Researcher: The target is the large ribosomal subunit protein bL9, possibly a single domain of it.
Target sequence: MEVILLEDFEGLGASGEIVRVKPGYARNYLFPRGIALRSSKKNRAVAEERKRNKELKSKRLNKANESLANKINKIELTFEAQVGDEEKMFGAITSKDIHSALEEKGIALDKNSILLDESIKALGIYHIPIKLDSELKAELKIYVIKT
Starting nanobody: QVQLVESGGGLVQAGGSLRLSCAASGRTSSLYAIGWFRQAPGKEREIVGAINWDDGSTYYADSVRGRVTISRDYAQNTVYLQMNSLKPEDTAVYYCAALRRYRSRNVSNERGYAYWGQGTQVTVSS

Structure prediction before any mutation:
């Protein structure tokens, strides 16, 4: 039985590929899960349109992430902090503080995008990686200064 | 909304000790710090010290450094001000106040504090 894959499927093939499978496997597994369609002229047209729409969506997401990265690379955040003896900082700057400051500047991020290993506990200049994609990071510049 | 209630004030002899309490209730997850302030008769209100709500770090004014300790009981959401070696000039109304999360982190500026307790009187006799 020939079927058209609607997505990449390990062991069978790539999205849009026509593969031969056992009829029971198609009817009981592939069709109910939306992984494949029966091979016909109409279904080939449906599969091609679905693939094209998925590729367009992926392309738009990548472009949006690159634009966001450029905005973040230009942002400079300033946090004021009280210090005590030996320049020890009162409190810390956390990823939550950074997330909130970015929201005030119109930058919406997932909380896990801010790659801060430890809370910032000292005055200085920090360069914080912001993960936007598996292979795309921006760099956020942060000043922590004495009040 | 956060409510703060001070207690533990009273009359004490010079050289003595006193522990004040500040019970916090309401939306305490929004707090950055609890500060202790005092106002002596005829003087402006001044910071005594503060404690960070998250990590417990502390700040103390120079006038009381070495004589006071601020701590927190996480189970009771209560902040304490332990005062030792008290002097007559420590006589004042003591207030606790709460600083909300801001980008500004100046804990000694009373204008930044959104919530205030009613105050508790401490009188140190010679």
């Amino acid at each position: 039985m020939e079927v058209i894959l609607l997505e990449d499927f390990e062991g069978l093939g790539a999205s849009g590929e026509i593969v031969r499978v056992k009829p029971g496997y198609a009817r009981n597994y592939l069709f109910p899960r939306g992984i494949a369609l029966r091979s016909s002229k109409k279904n080939r047209a449906v599969a091609e349109e679905r693939k094209r729409n998925k590729e367009l969506k992926s392309k738009r997401l990548n472009k949006a992430n690159e634009s966001l990265a450029n905005k973040i690379n230009k942002i400079e955040l300033t946090f004021e902090a009280q210090v005590g003896d030996e320049e020890k900082m009162f409190g810390a700057i956390t990823s939550k503080d950074i997330h909130s400051a970015l929201e005030e500047k119109g930058i919406a991020l997932d909380k896990n995008s801010i790659l801060l290993d430890e809370s910032i506990k000292a005055l200085g200049i920090y360069h914080i990686p912001i993960k936007l994609d598996s292979e795309l990071k921006a760099e956020l510049k942060i000043y922590v200064i004495k009040t | 909304q956060v409510q703060l209630v001070e207690s533990g004030g009273g009359l004490v002899q010079a050289g003595g000790s006193l522990r004040l309490s500040c019970a916090a209730s309401g939306r305490t997850s929004s707090l950055y710090a609890i500060g202790w302030f005092r106002q002596a008769p005829g003087k402006e209100r001044e910071i005594v010290g503060a404690i960070n709500w998250d990590d417990g770090s502390t700040y103390y004014a120079d006038s009381v450094r070495g004589r006071v300790t601020i701590s927190r009981d996480y189970a009771q959401n209560t902040v304490y001000l332990q005062m030792n070696s008290l002097k007559p000039e420590d006589t004042a109304v003591y207030y606790c106040a709460a600083l909300r999360r801001y980008r500004s982190r100046n804990v000694s500026n009373e204008r930044g504090y959104a919530y205030w307790g009613q105050g508790t009187q401490v009188t140190v006799s010679s």
Every structure and effect discussed here is computed, each effect resting on how a prediction model scores the interface, and none is measured. Numbering is sequential along each chain. What does Y32R do to the starting design?

Modeller: The predicted effect is negative, so the starting design remains the incumbent. Y32, in CDR1, lies against the target's F90 and its side chain hydrogen-bonds to that residue's backbone. With R32 the model settles on no reliable pose, so new contacts can't be read. Arginine's charge is probably a poor match for the aromatic F90.

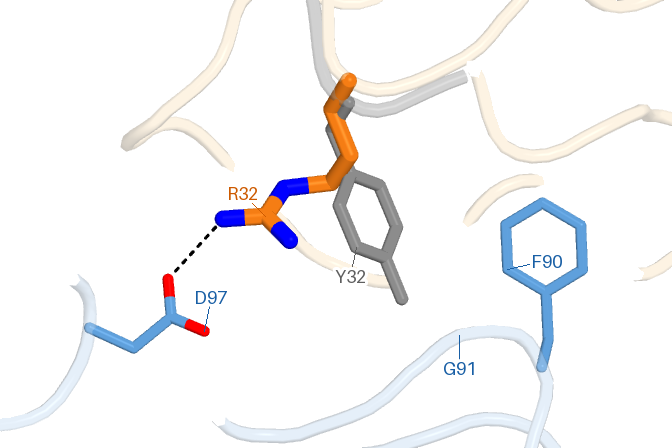
Close-up of Y32R, with the old side chain in gray, the new one in orange and the target's F90, G91 and D97 in blue. In every panel, a dashed line is a polar contact in that particular model; a bond that most other predictions lack is treated as absent in the text.

Researcher: And the triple mutant S57E/V107P/S108G?

Modeller: It is predicted to bind more weakly, and the incumbent stays. In CDR2, the S57 side chain hydrogen-bonds to the backbone of target G91. In CDR3, V107 rests on Q82 and F90, while S108 only grazes Q82. The mutant's placement is too uncertain to compare. Glutamate brings a negative charge to a small neutral site, which may hurt, but the three swaps can't be separated.

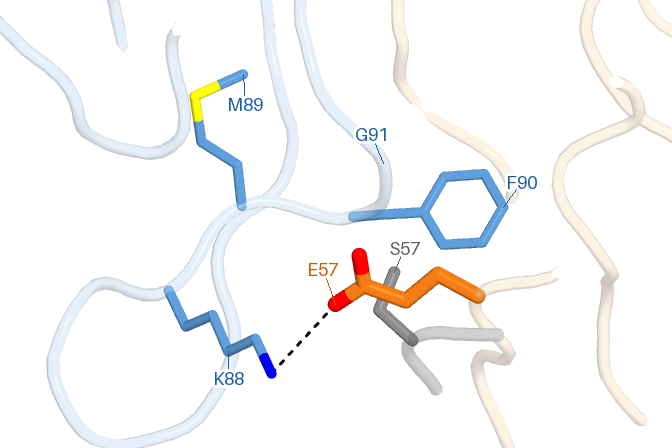
Close-up of S57E, with the target's K88, M89, F90 and G91.

Researcher: Next, Y102G/S104N/S108G, all in CDR3.

Modeller: This mutant scores above the starting design and becomes the incumbent. Y102 and S104 had no lasting contact with the target; G102 now lightly meets F79, N104 lightly meets E80, and G108 still grazes Q82. The larger change is next door: the binder's R103 now lies against F79 and A101 and pairs backbone to backbone with E80. Losing the bulky tyrosine may make room for this, though the three swaps share the credit.

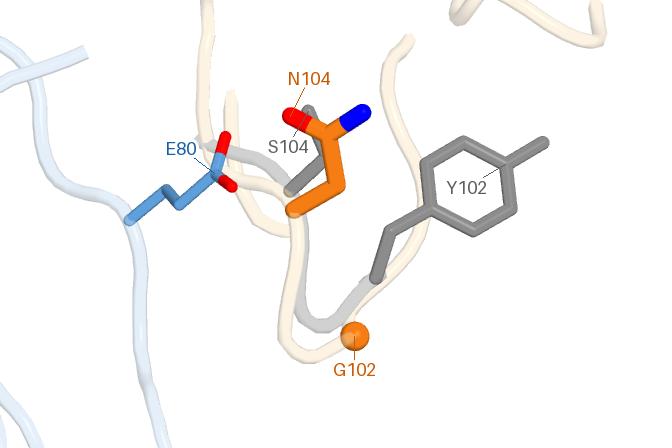
Close-up of Y102G and S104N, with the target's E80.

Researcher: From there, what does Y32S/S57M do?

Modeller: It scores level with the incumbent, which is kept. S32 loses both of Y32's links to F90, and A33 and A50 also come away from that residue. M57 gives up the hydrogen bond to G91 but rests on M89 and F90. R101 gains contact with K96, whereas R105 loses some packing on D97 and R103 sits near the like-charged K105. Methionine's greasy contacts may offset the losses.

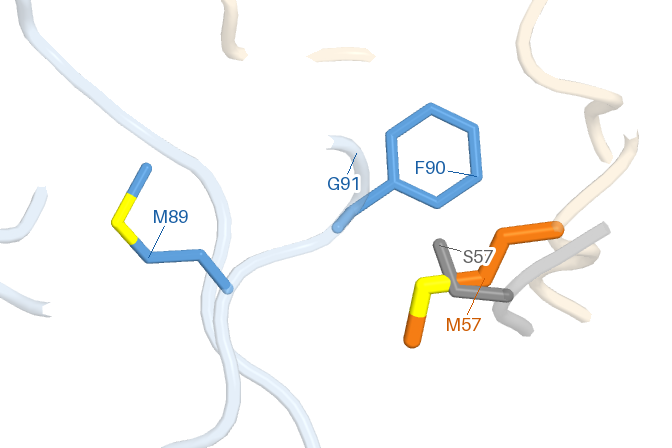
Close-up of S57M, with the target's M89, F90 and G91.

Researcher: How about D55E/S57V, both in CDR2?

Modeller: The predicted effect is negative, and the incumbent holds. D55 makes only light contact with G91 and A92, and S57 has its hydrogen bond to G91. The mutant's pose is unreliable, so its contacts say little. Valine can't replace serine's hydrogen bond, but neither can methionine, so that loss alone may not be the explanation.

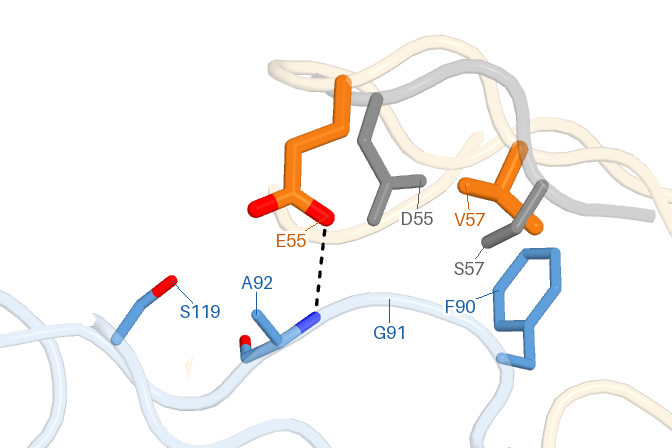
Close-up of D55E and S57V, with the target's F90, G91, A92 and S119.

Researcher: And D55H on its own?

Modeller: This single swap is predicted to bind much more weakly, so the incumbent is unchanged. Histidine replaces a negatively charged side chain that barely meets G91 and A92, and the model no longer places the binder dependably. Such light contacts don't explain so large a drop.

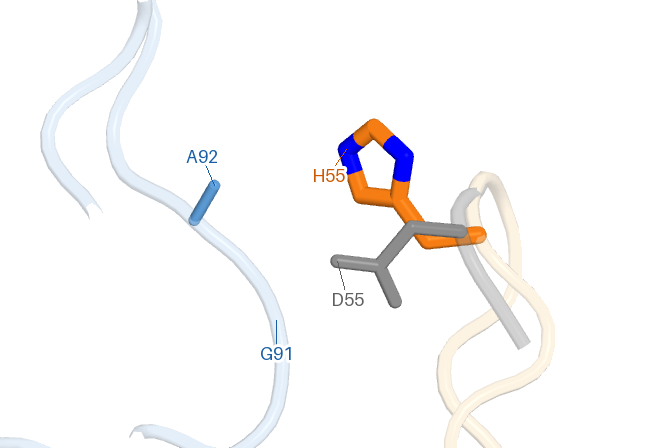
Close-up of D55H, with the target's G91 and A92.

Researcher: What happens with S57K/R101Y?

Modeller: The mutant scores far below the incumbent, which stays. S57 holds the G91 backbone, and R101, in CDR3, forms a salt bridge with D97. Tyrosine can't keep that charge pairing, and lysine puts a long, charged chain where serine was small. Either could contribute, but the pose is unreliable and the swaps come together.

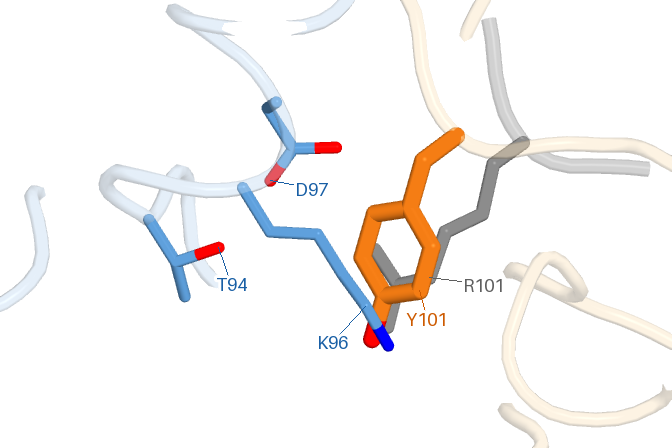
Close-up of R101Y, with the target's T94, K96 and D97.

Researcher: L99M is a conservative change in CDR3. Its effect?

Modeller: Positive, by prediction, and L99M joins the incumbent. Neither leucine nor methionine has a steady contact with the target. Elsewhere, R103 comes near the like-charged K105 and R105 loses packing on D97, neither an obvious benefit. The contacts leave this gain unexplained.

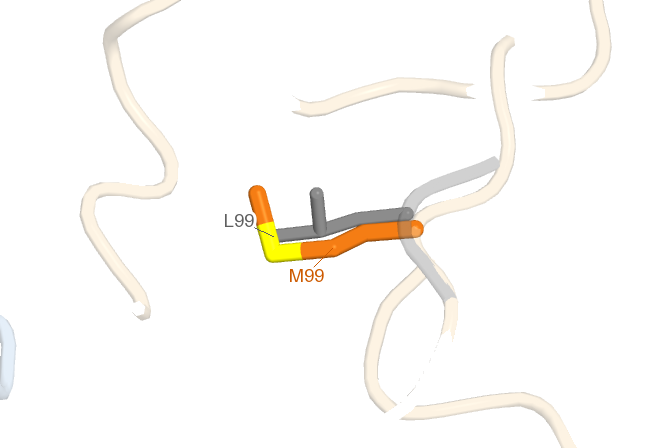
Close-up of L99M, where no target residue is close enough to be drawn.

Researcher: Then A33V/R101A?

Modeller: It is predicted to bind more weakly, and the incumbent remains. V33 still lies against F90. A101 loses the salt bridge to D97 but rests on K96 and D97, and its backbone hydrogen-bonds to S100. K96 also gains backbone hydrogen bonds from S29 and L31 and a salt bridge from D54. Against that, A50 leaves F90, N52 leaves G91, and S57 drops its hydrogen bond. Valine's extra bulk may disturb the F90 side, but the pair doesn't isolate it.

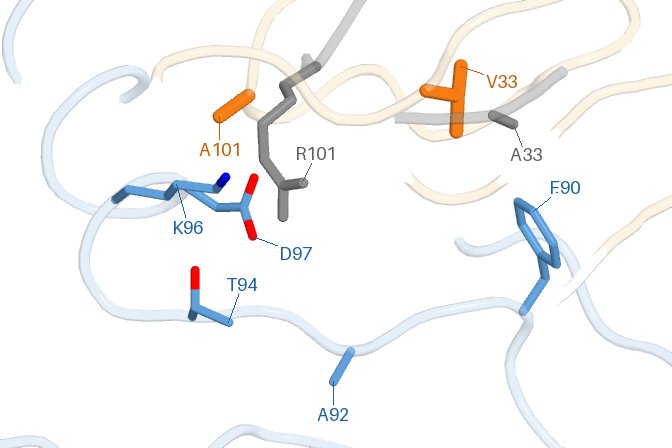
Close-up of A33V and R101A, with the target's F90, A92, T94, K96 and D97.

Researcher: What about two prolines, R103P/V107P?

Modeller: That mutant falls far below the incumbent, which is kept. R103 rests on T78, F79 and A101, pairs backbone to backbone with E80 and forms a salt bridge with E104, despite the nearby K105. P103 loses all of this, while P107 still covers Q82 and F90. Proline is poorly suited to backbone pairing, which may explain part of the drop, though both swaps were made at once.

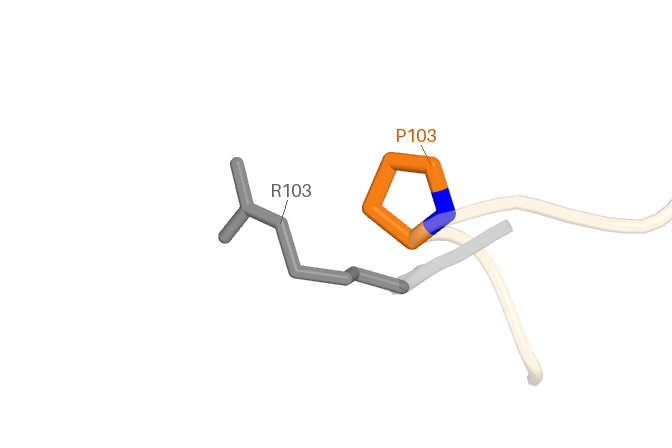
Close-up of R103P, with the old binder laid onto the new pose and no target residue close enough to be drawn.

Researcher: And R103H alone?

Modeller: Here too the predicted effect is strongly negative, and the incumbent stands. H103 keeps the backbone pairing with E80 but loses the packing on T78, F79 and A101 and the salt bridge to E104. R105 also comes off F79. Histidine's shorter side chain probably can't cover the same surface.

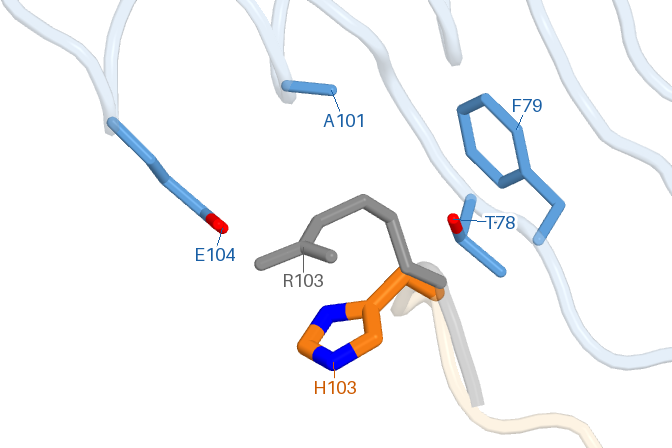
Close-up of R103H, with the target's T78, F79, A101 and E104.

Researcher: Try N52S/R101K/G108A.

Modeller: The triple mutant scores below the incumbent, so nothing is carried forward. S52 still meets F90 but no longer G91, K101 only brushes D97 instead of forming a salt bridge, and A108 touches Q82 as lightly as glycine did. D55 gains contact with G91, while R105 loses F79. Serine is smaller than asparagine, which may account for the lost G91 contact; the overall drop can't be assigned to one swap.

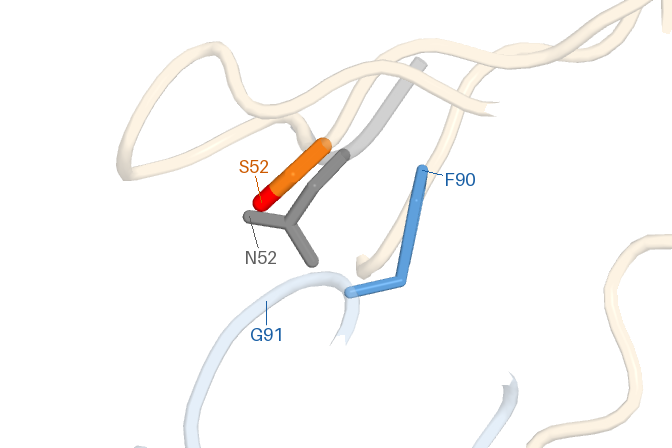
Close-up of N52S, with the target's F90 and G91.

Researcher: S57E/G102Y puts glutamate at 57 and restores the original tyrosine at 102. The result?

Modeller: It is predicted to bind much more weakly; the incumbent stays. E57 rests on F90 but loses the hydrogen bond to G91, and Y102 loses glycine's light touch on F79. A50 also leaves F90, and R105 leaves F79. A larger, charged side chain at 57 may disturb this patch, though Y102 could share the blame.

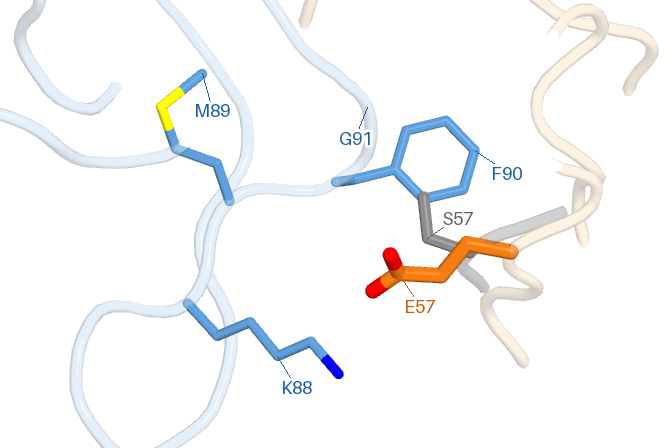
Close-up of S57E, with the target's K88, M89, F90 and G91.

Researcher: N106K, also in CDR3?

Modeller: A large predicted loss, leaving the incumbent in place. Both N106 and K106 rest on T147, and the only other listed change is R101 coming near the like-charged K96. Added positive charge may be unwelcome beside a target surface that carries lysines, but the contacts don't account for the size of the drop.

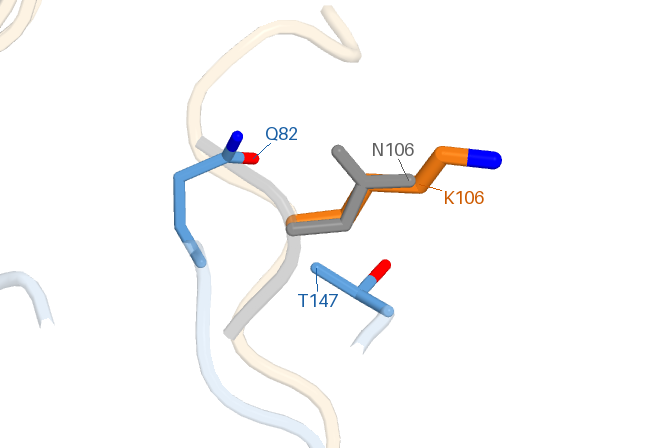
Close-up of N106K, with the target's Q82 and T147.

Researcher: Now R103L/G112L.

Modeller: This pair scores above the incumbent and replaces it. L103 keeps the packing on F79 and the backbone pairing with E80, while giving up T78, A101 and the salt bridge to E104. It also removes a positive charge from beside K105, a plausible benefit. L112, like G112, has no steady target contact. Elsewhere, R65 rests on D85, and R101 lies against K96 despite their like charges. The gain belongs to the pair.

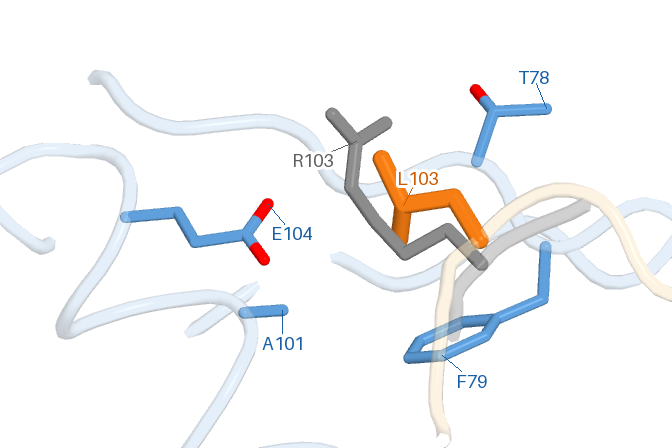
Close-up of R103L, with the target's T78, F79, A101 and E104.

Researcher: And Y32F/R101I on top of that?

Modeller: The mutant is predicted to bind more tightly and becomes the incumbent. F32 loses the hydrogen bond to F90 but keeps the ring packing. I101 gives up the salt bridge to D97, yet rests on K96 and S100. D54 gains a salt bridge with K96, while R65 leaves D85. Removing R101's charge from beside K96 may help, though the swaps aren't separated.

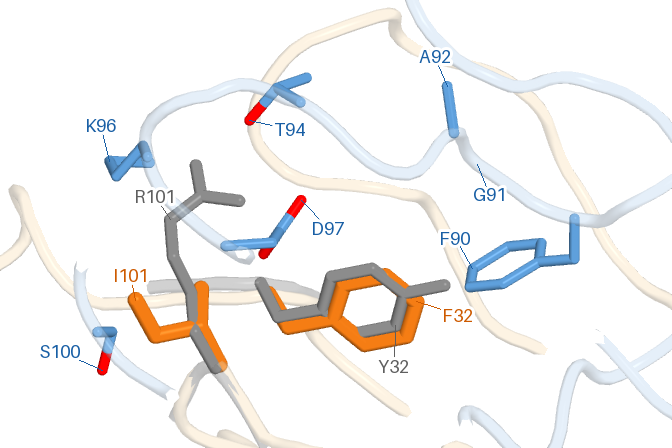
Close-up of Y32F and R101I, with the target's F90, G91, A92, T94, K96, D97 and S100.

Researcher: Which design finishes best?

Modeller: This last mutant, which is predicted to bind far more tightly than the starting design.
Its sequence: QVQLVESGGGLVQAGGSLRLSCAASGRTSSLFAIGWFRQAPGKEREIVGAINWDDGSTYYADSVRGRVTISRDYAQNTVYLQMNSLKPEDTAVYYCAAMRIGLNRNVGNERLYAYWGQGTQVTVSS

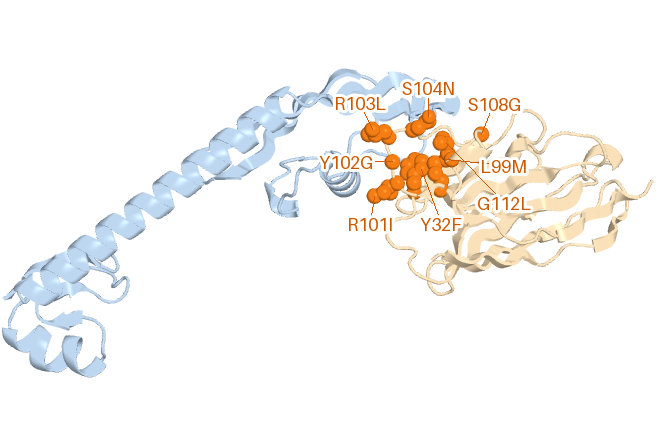
The whole final complex, with the target in pale blue, the binder in pale orange and the side chains that differ from the start as orange spheres.

Researcher: So what does this target want from a binder?

Modeller: The predictions favor a nonpolar and aromatic surface around F90, built by F32, A33, A50, Y59 and V107, with N52 reaching F90 and G91. At 32 an aromatic ring looks suitable and arginine does not, although serine breaks even alongside S57M. At 57, small polar serine holds the G91 backbone; glutamate, lysine and valine appear only in losing groups, and methionine in a level one.

Along F79 and E80, position 103 favors a side chain that covers F79 while its backbone pairs with E80. Leucine does this in a winning pair; histidine alone does badly, and proline fails alongside V107P. R105 bonds to A92's backbone and D97, but it is never varied.

Near K96, D54 offers a matching negative charge. Isoleucine at 101 arrives in a winning pair, whereas alanine, lysine and tyrosine sit in losing groups. Keep D55 and N106: D55H and N106K each cost a lot alone, for reasons the contacts don't settle. The G102/N104/G108 set and M99 are also worth keeping, though M99's benefit is unexplained. Above all, be wary of adding positive charge near the target's lysines.